Designing a minibinder against a Cro/Cl family regulator

The target is a Cro/Cl family transcriptional regulator from Comamonadaceae.

Target sequence: MNALDIAIKNAGGVGKLAAAIGVGQPVVSNWRARGTTPDAVHCVAIERATSGVVTRQALRPEDWHLIWPELLAGAGAEAVTQEPAHG

Starting binder: NEEEEEEGEGEEESEADRRRRIRTRRRARRTLIGIKRLIKRVNPEDAQLLRNVKRVMKQHLRRLARTKSARVKRRLTRQLENNIEIYESFKAEQ

The predicted pose of the binder on its target:
Amino acid sequence: MNALDIAIKNAGGVGKLAAAIGVGQPVVSNWRARGTTPDAVHCVAIERATSGVVTRQALRPEDWHLIWPELLAGAGAEAVTQEPAHG
Amino acid sequence: NEEEEEEGEGEEESEADRRRRIRTRRRARRTLIGIKRLIKRVNPEDAQLLRNVKRVMKQHLRRLARTKSARVKRRLTRQLENNIEIYESFKAEQ
Repeated sequence: MNALDIAIKNAGGVGKLAAAIGVGQPVVSNWRARGTTPDAVHCVAIERATSGVVTRQALRPEDWHLIWPELLAGAGAEAVTQEPAHG
Repeated sequence: NEEEEEEGEGEEESEADRRRRIRTRRRARRTLIGIKRLIKRVNPEDAQLLRNVKRVMKQHLRRLARTKSARVKRRLTRQLENNIEIYESFKAEQ
């Protein structure tokens, strides 16, 4: 169950979440149906609407650190030891 | 310390709502225990979501204990139920 599904359950349904964040119900339905990430403004709104159950970091795991770098814990290097592609 | 919530805002809590509130409060307390156990068995992302659910449920239970408003009691009861369902969904996947 992904972060958006949890936010929908927390709010009591797609319509309830949509109302809480000030968008039409089709906006939330499309995010869920397409598996797309809500934009930064709506991620903040969802976090507030869920009282922090679902965070903006959970909604945008791939790029929250680029949008809100102030949320990084000061870790200098995320050491990623991955094998390079074969040449 | 706002006394507006003590003015008996709106109607008396119905007997059905009172029974639902009491039942849900008991389920919520058991859910908090279940969350503590489940956190140890799930991946880190799910563990963090469950910690957030636990924190918010505790907040709702504290507010539920202090409020006199039937309307607020109904709202908090529904919010607890929604969070219980989140936990149940995680538990069912284990």

Every structure here is a prediction, and every verdict on binding is computed from those structures rather than measured.

1. Problem: What does Ser69→Asn do in a loop of the binder? Solution: Predicted binding is unchanged from the incumbent, the best design so far, which here is the starting binder. Neither serine nor asparagine keeps contact with the target, so the starting binder stays.

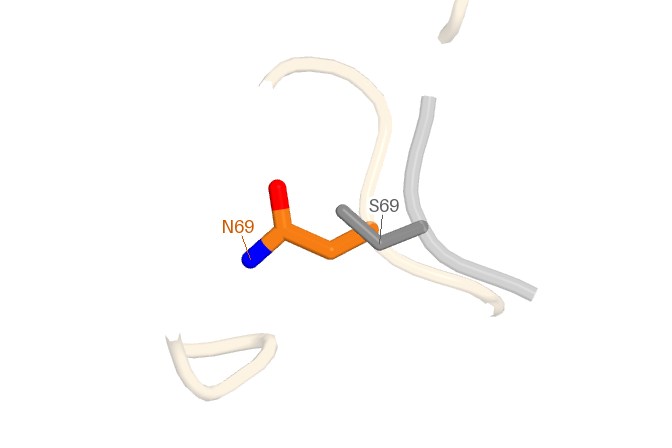
Ser69→Asn, with no target residue near enough to draw; close-ups show the old side chain in gray, the new one in orange and target residues in blue. Here and below, any dashes link polar atoms that lie close in one sampled model; the text goes by what most predictions agree on, which may be fewer bonds.

2. Problem: How does the binder fare with Leu49→Gln in helix 2 and Asn83→Arg in helix 3? Solution: The predicted effect is strongly negative, and both replacements are dropped. In the incumbent, Leu49 rests against the target's Ile6 and Val54, while Asn83 hydrogen-bonds to its Asn10. The mutant cannot be placed reliably on the target. A polar amide may suit that greasy patch poorly, or arginine may be too long for the hydrogen-bonding site, but this pair cannot separate the two.

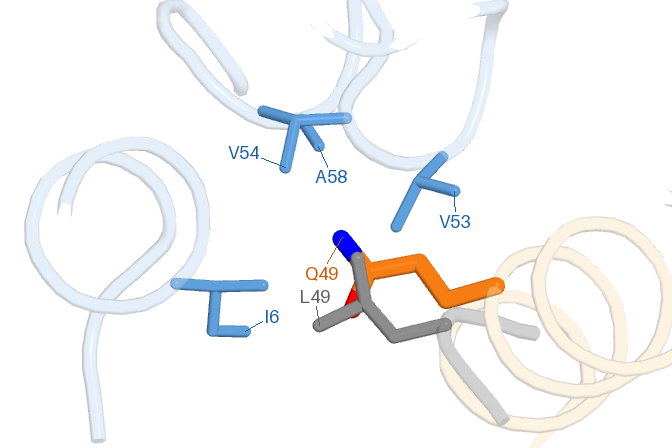
Leu49→Gln, shown with the target's Ile6, Val53, Val54 and Ala58.

3. Problem: What comes of Gln59→Arg in helix 2? Solution: It is computed to be neutral. Gln59 has no lasting contact with the target, whereas arginine reaches a hydrogen bond with the target's Ser51. That bond may gain little over the ones both groups could make with water. The incumbent stays.

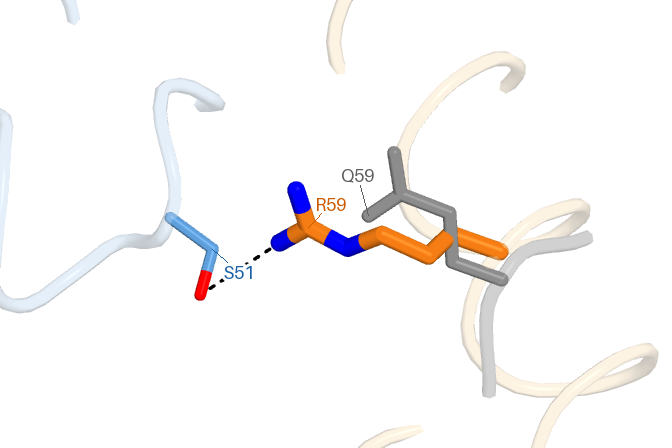
Gln59→Arg, shown with the target's Ser51.

4. Problem: Does Leu32→Val in helix 1 alter the prediction? Solution: Predicted binding is essentially the same. Neither side chain engages the target, so shortening this one removes nothing from the interface. Leucine is retained.

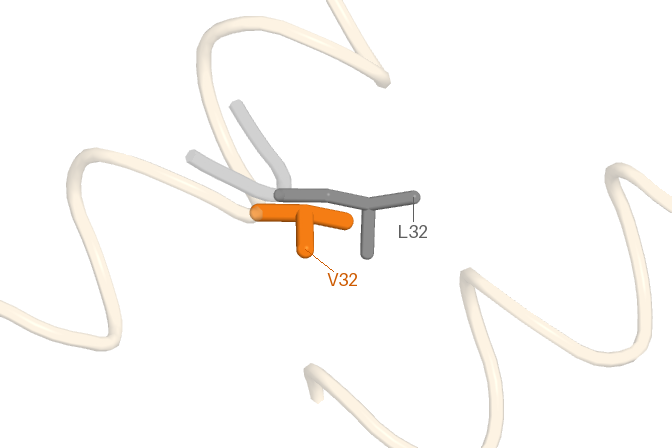
Leu32→Val, with no target residue within drawing range.

5. Problem: What happens with Arg55→Tyr in helix 2? Solution: The replacement is predicted to impair binding and is discarded. Arg55 donates a hydrogen bond to the backbone of the target's Gly52, and tyrosine makes no consistent contact in its place. Arginine's long, flexible chain probably reaches that loop in a way a rigid ring cannot.

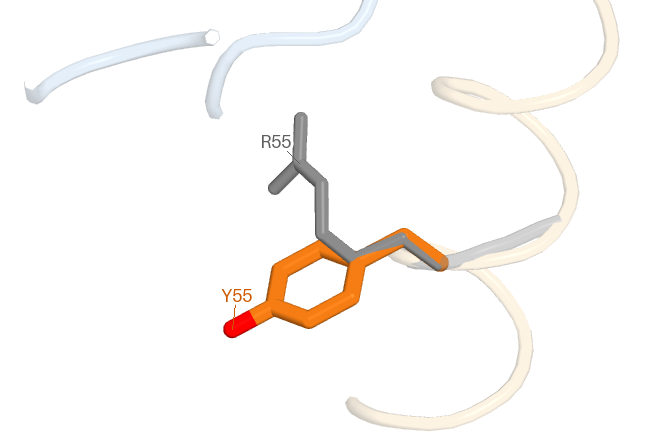
Arg55→Tyr, with the earlier binder superimposed on the mutant's pose and no target residue near enough to draw.

6. Problem: What do Leu49→Phe and Val56→Met, both in helix 2, do together? Solution: The pair is computed to be highly unfavorable, so the incumbent stands. Leu49 normally meets the target's Ile6 and Val54, and Val56 sits against its Ser51 and Val53. The mutant yields no dependable binding arrangement. Both new side chains are hydrophobic but larger, which suggests crowding, though either could be responsible.

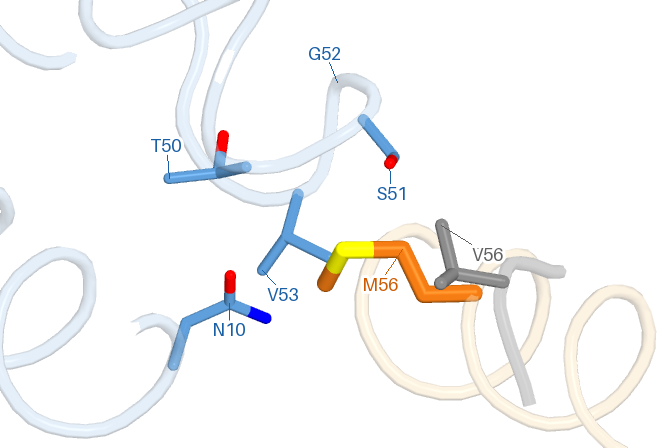
Val56→Met, with the mutant superimposed on the incumbent's pose beside the target's Asn10, Thr50, Ser51, Gly52 and Val53.

7. Problem: How does Ile86→Leu in helix 3 compare with the incumbent? Solution: Predicted binding is sharply reduced. Ile86 nestles against Ile6, Lys9 and Asn10 on the target's helix. Leucine still meets Ile6 and Lys9 but trades Asn10 for Met1, and the binder's Ser89 loses its own contact with Met1. The two isomers differ in where they branch, so this site appears to be sensitive to shape. Isoleucine stays.

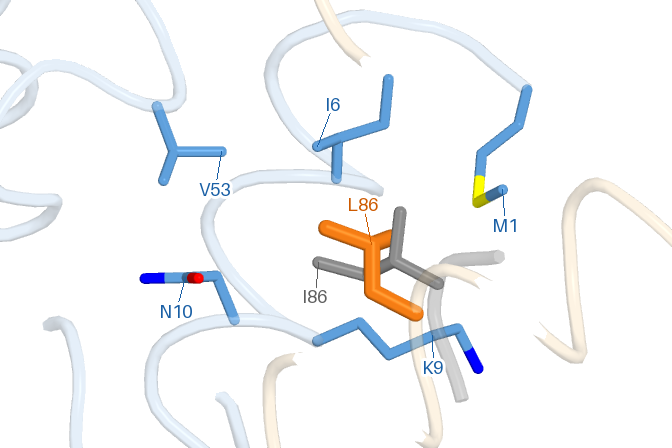
Ile86→Leu, shown with the target's Met1, Ile6, Lys9, Asn10 and Val53.

8. Problem: What is the effect of Val53→Leu in the binder's helix 2? Solution: The predicted effect is positive, and this mutant becomes the incumbent. The binder's valine only grazes the target residue that happens to share its name and number, Val53. Leucine, one carbon longer, settles against it, probably closing a gap between hydrophobic surfaces. In helix 3, the binder's Glu93 also gains contact with the target's Met1.

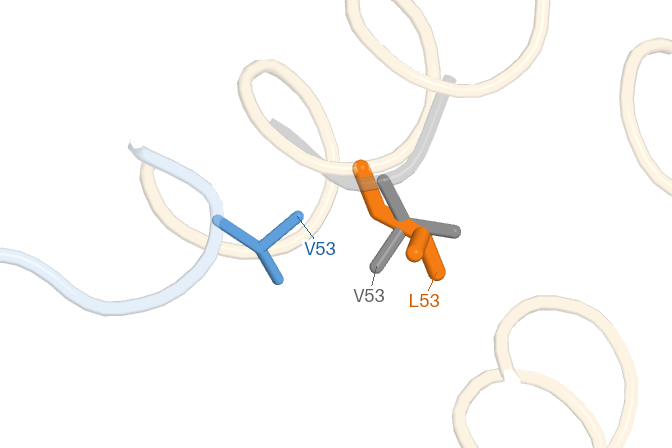
The binder's Val53→Leu, shown with the target's Val53.

9. Problem: Where does Asn52→Tyr in helix 2 leave the design? Solution: It is predicted to impair binding severely and is not kept. Asn52 hydrogen-bonds to the backbone of the target's Gly52 and Val53 while also lying against Val53. With tyrosine, the position of the binder becomes uncertain. A small amide can donate and accept hydrogen bonds close to a backbone, a job that a bulky ring is unlikely to take over.

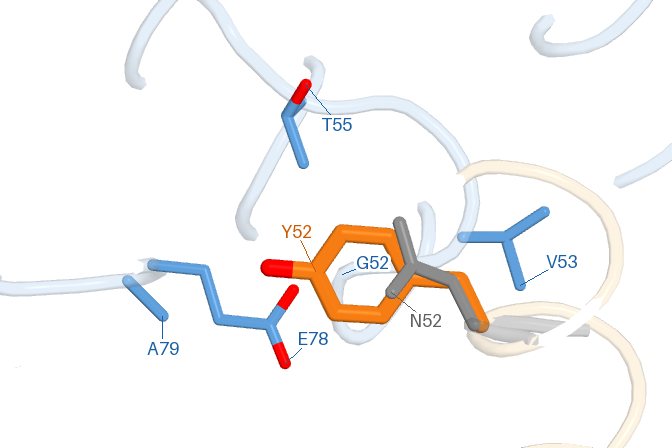
Asn52→Tyr, with the mutant superimposed on the incumbent's pose beside the target's Gly52, Val53, Thr55, Glu78 and Ala79.

10. Problem: What follows from Gln48→His in helix 2? Solution: Predicted binding is reduced, so glutamine remains. Neither residue holds a contact with the target, yet the binder's Asn52 loses its hydrogen bond to the backbone of target Val53, and Glu93 no longer lies against target Met1. The effect looks indirect, and the contacts do not show how histidine causes it.

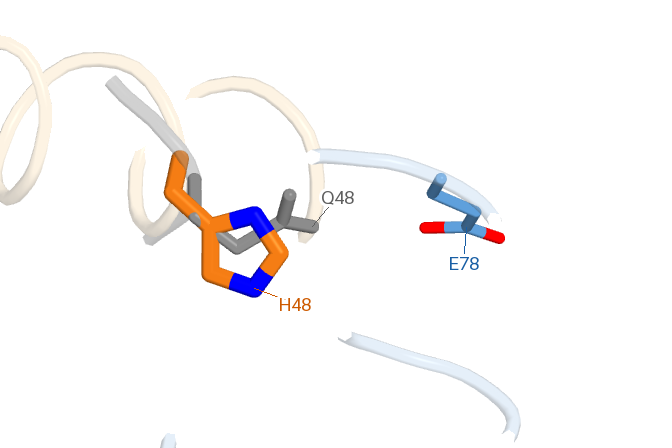
Gln48→His, shown with the target's Glu78.

11. Problem: How does the design respond to Asn82→Ala in helix 3? Solution: The change is computed to be unfavorable and is set aside. Asn82 both touches the target's Asn10 and hydrogen-bonds to its backbone. Alanine keeps the touch, but its methyl group cannot form the bond, which is the likeliest reason for the decline. The binder's Glu93 also slips away from the target's Met1.

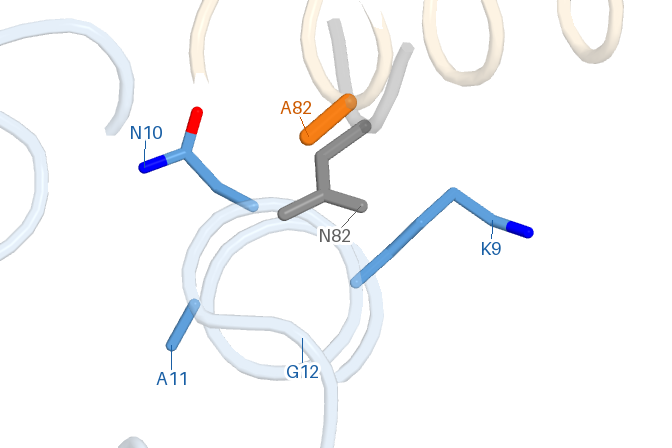
Asn82→Ala, shown with the target's Lys9, Asn10, Ala11 and Gly12.

12. Problem: What does Ile86→Tyr do in helix 3? Solution: The predicted effect is negative by a wide margin. Isoleucine's fit against the target's Ile6, Lys9 and Asn10 gives way to a complex that cannot be modelled with confidence. Since leucine also fares badly here, bulk is probably only part of the story, and the site seems to favor isoleucine's particular shape. The incumbent is kept.

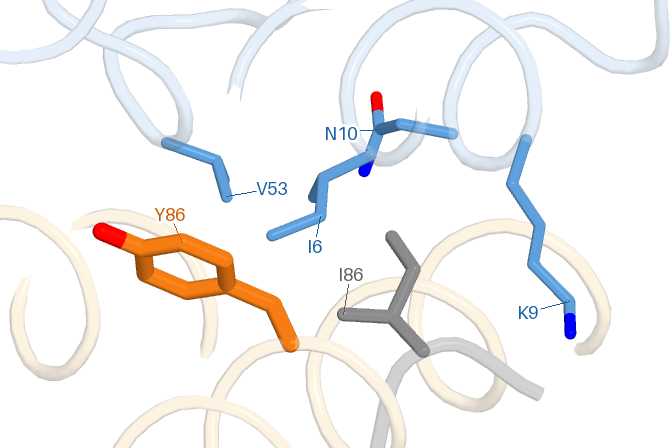
Ile86→Tyr, shown with the target's Ile6, Lys9, Asn10 and Val53.

13. Problem: What is the result of Glu93→Ala near the end of helix 3? Solution: Predicted binding hardly moves. Glu93 lies against the target's Met1 and hydrogen-bonds to its backbone, and alanine does neither. Contacts between two chain ends may be too mobile to contribute much, so their loss in earlier mutants probably does not explain those declines. Glutamate stays.

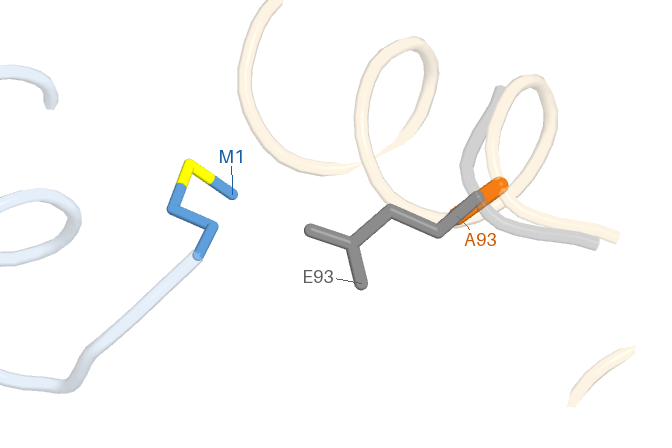
Glu93→Ala, shown with the target's Met1.

14. Problem: How do Asn52→Phe in helix 2 and Phe90→Tyr in helix 3 perform together? Solution: They are predicted to impair binding greatly, and neither is adopted. No trustworthy complex emerges. Phenylalanine cannot make Asn52's hydrogen bonds to the target's Gly52 and Val53, while tyrosine adds a hydroxyl where Phe90 meets the target's Met1 and Ile6. The earlier result with Asn52→Tyr makes position 52 the main suspect, but the effect of Tyr90 alone is unknown.

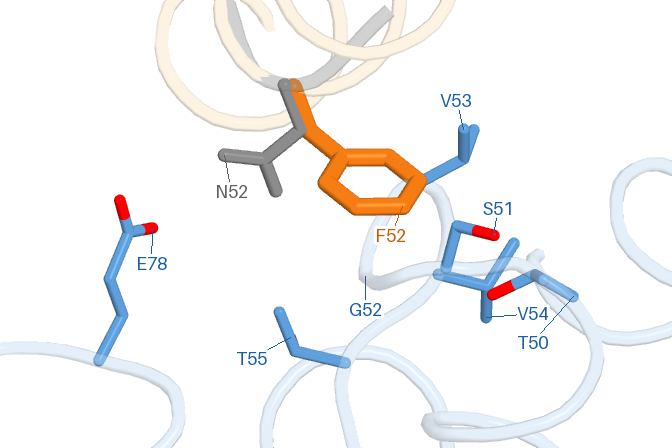
Asn52→Phe, with the mutant superimposed on the incumbent's pose beside the target's Thr50, Ser51, Gly52, Val53, Val54, Thr55 and Glu78.

15. Problem: What about Glu3→Gln, in the loop at the start of the binder? Solution: The predicted effect is negligible. A negative charge disappears, but neither residue has a regular partner on the target. The incumbent carries on.

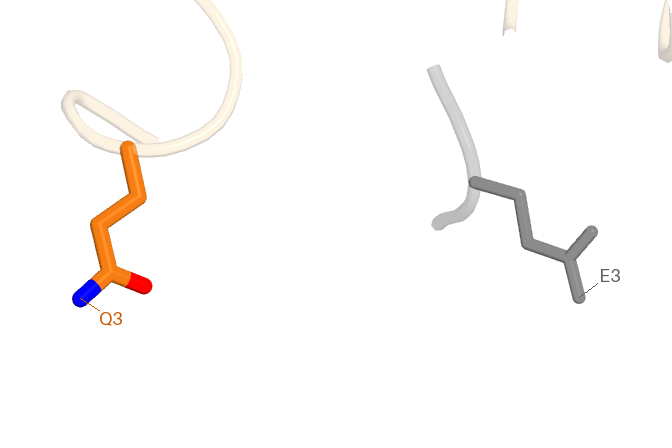
Glu3→Gln, with the earlier binder superimposed on the mutant's pose and no target residue near enough to draw.

16. Problem: What do Leu53→Met in helix 2 and Glu93→Tyr in helix 3 bring? Solution: Predicted binding is unchanged, so neither is carried forward. Methionine contacts the target's Val53 as leucine does, and the binder's Leu49 now reaches that residue too. Tyr93 merely brushes the target's Met1, without glutamate's hydrogen bond. This fits position 53 accepting either longer hydrophobic chain and position 93 mattering little, although opposing effects could cancel.

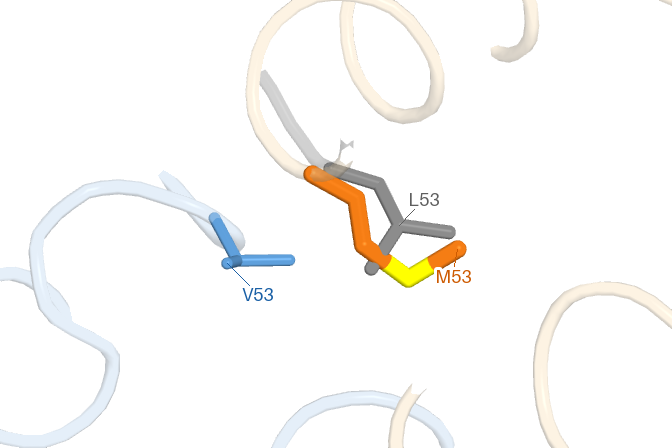
The binder's Leu53→Met, shown with the target's Val53.

17. Problem: What happens when Ser89→Glu accompanies Phe90→Met in helix 3? Solution: The combination is computed to be favorable and becomes the incumbent. Glu89 keeps serine's contact with the target's Met1 and adds a salt bridge to its Lys9. Met90 only skims Met1, whereas phenylalanine rested on both Met1 and Ile6. The new charge pairing is a plausible source of the gain, but neither replacement is tested alone.

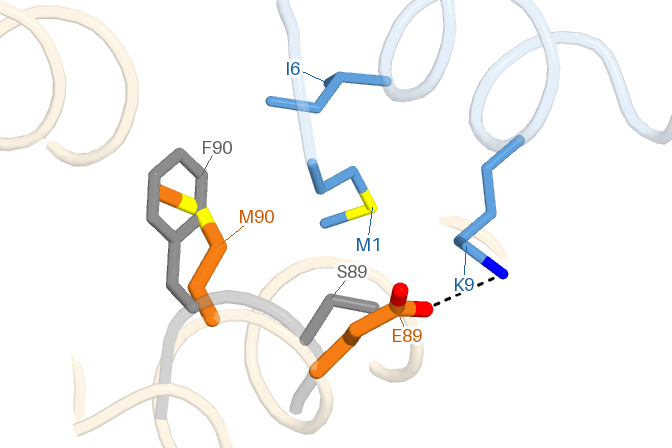
Ser89→Glu and Phe90→Met, shown with the target's Met1, Ile6 and Lys9.

The best design overall carries Val53→Leu, Ser89→Glu and Phe90→Met. Its predicted binding is improved over the starting binder, and its interface is modelled with confidence.

Final binder: NEEEEEEGEGEEESEADRRRRIRTRRRARRTLIGIKRLIKRVNPEDAQLLRNLKRVMKQHLRRLARTKSARVKRRLTRQLENNIEIYEEMKAEQ

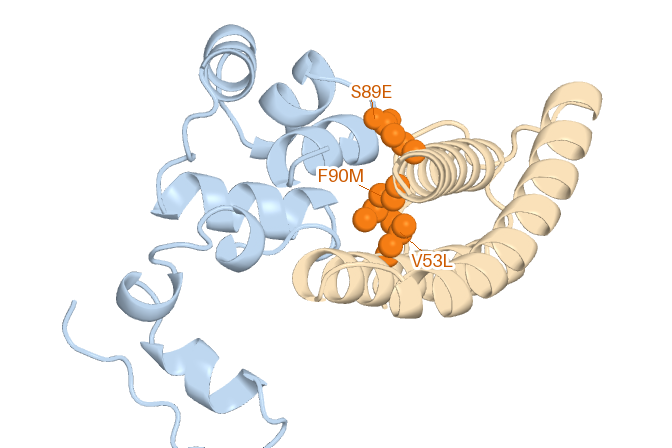
The final complex, with the target in pale blue, the binder in pale orange and the side chains that differ from the start as orange spheres.

So what does this target want? Along its loop from Ser51 to Val53, the predictions favor a small amide, the binder's Asn52, for backbone hydrogen bonds, and a hydrophobic side chain longer than valine at binder position 53. The binder's Leu49 and Val56 add aliphatic contacts nearby, though neither is varied alone. Arginine is preferred to tyrosine at position 55, even though its hydrogen bond is not a steady feature of the final complex.

Along the target's Ile6, Lys9 and Asn10, the predictions favor isoleucine at binder position 86 and a hydrogen-bonding amide at 82, with Asn83 also bonding to the target's Asn10. A glutamate at 89, facing the target's Lys9, is favored in combination with Met90.

The predictions argue against aromatic rings at binder position 52, leucine or tyrosine at 86, alanine at 82 and histidine at 48, and against the double replacements tried with Leu49. The changes sampled at positions 3, 32, 59, 69 and 93 make little computed difference, even where they add or remove a hydrogen bond.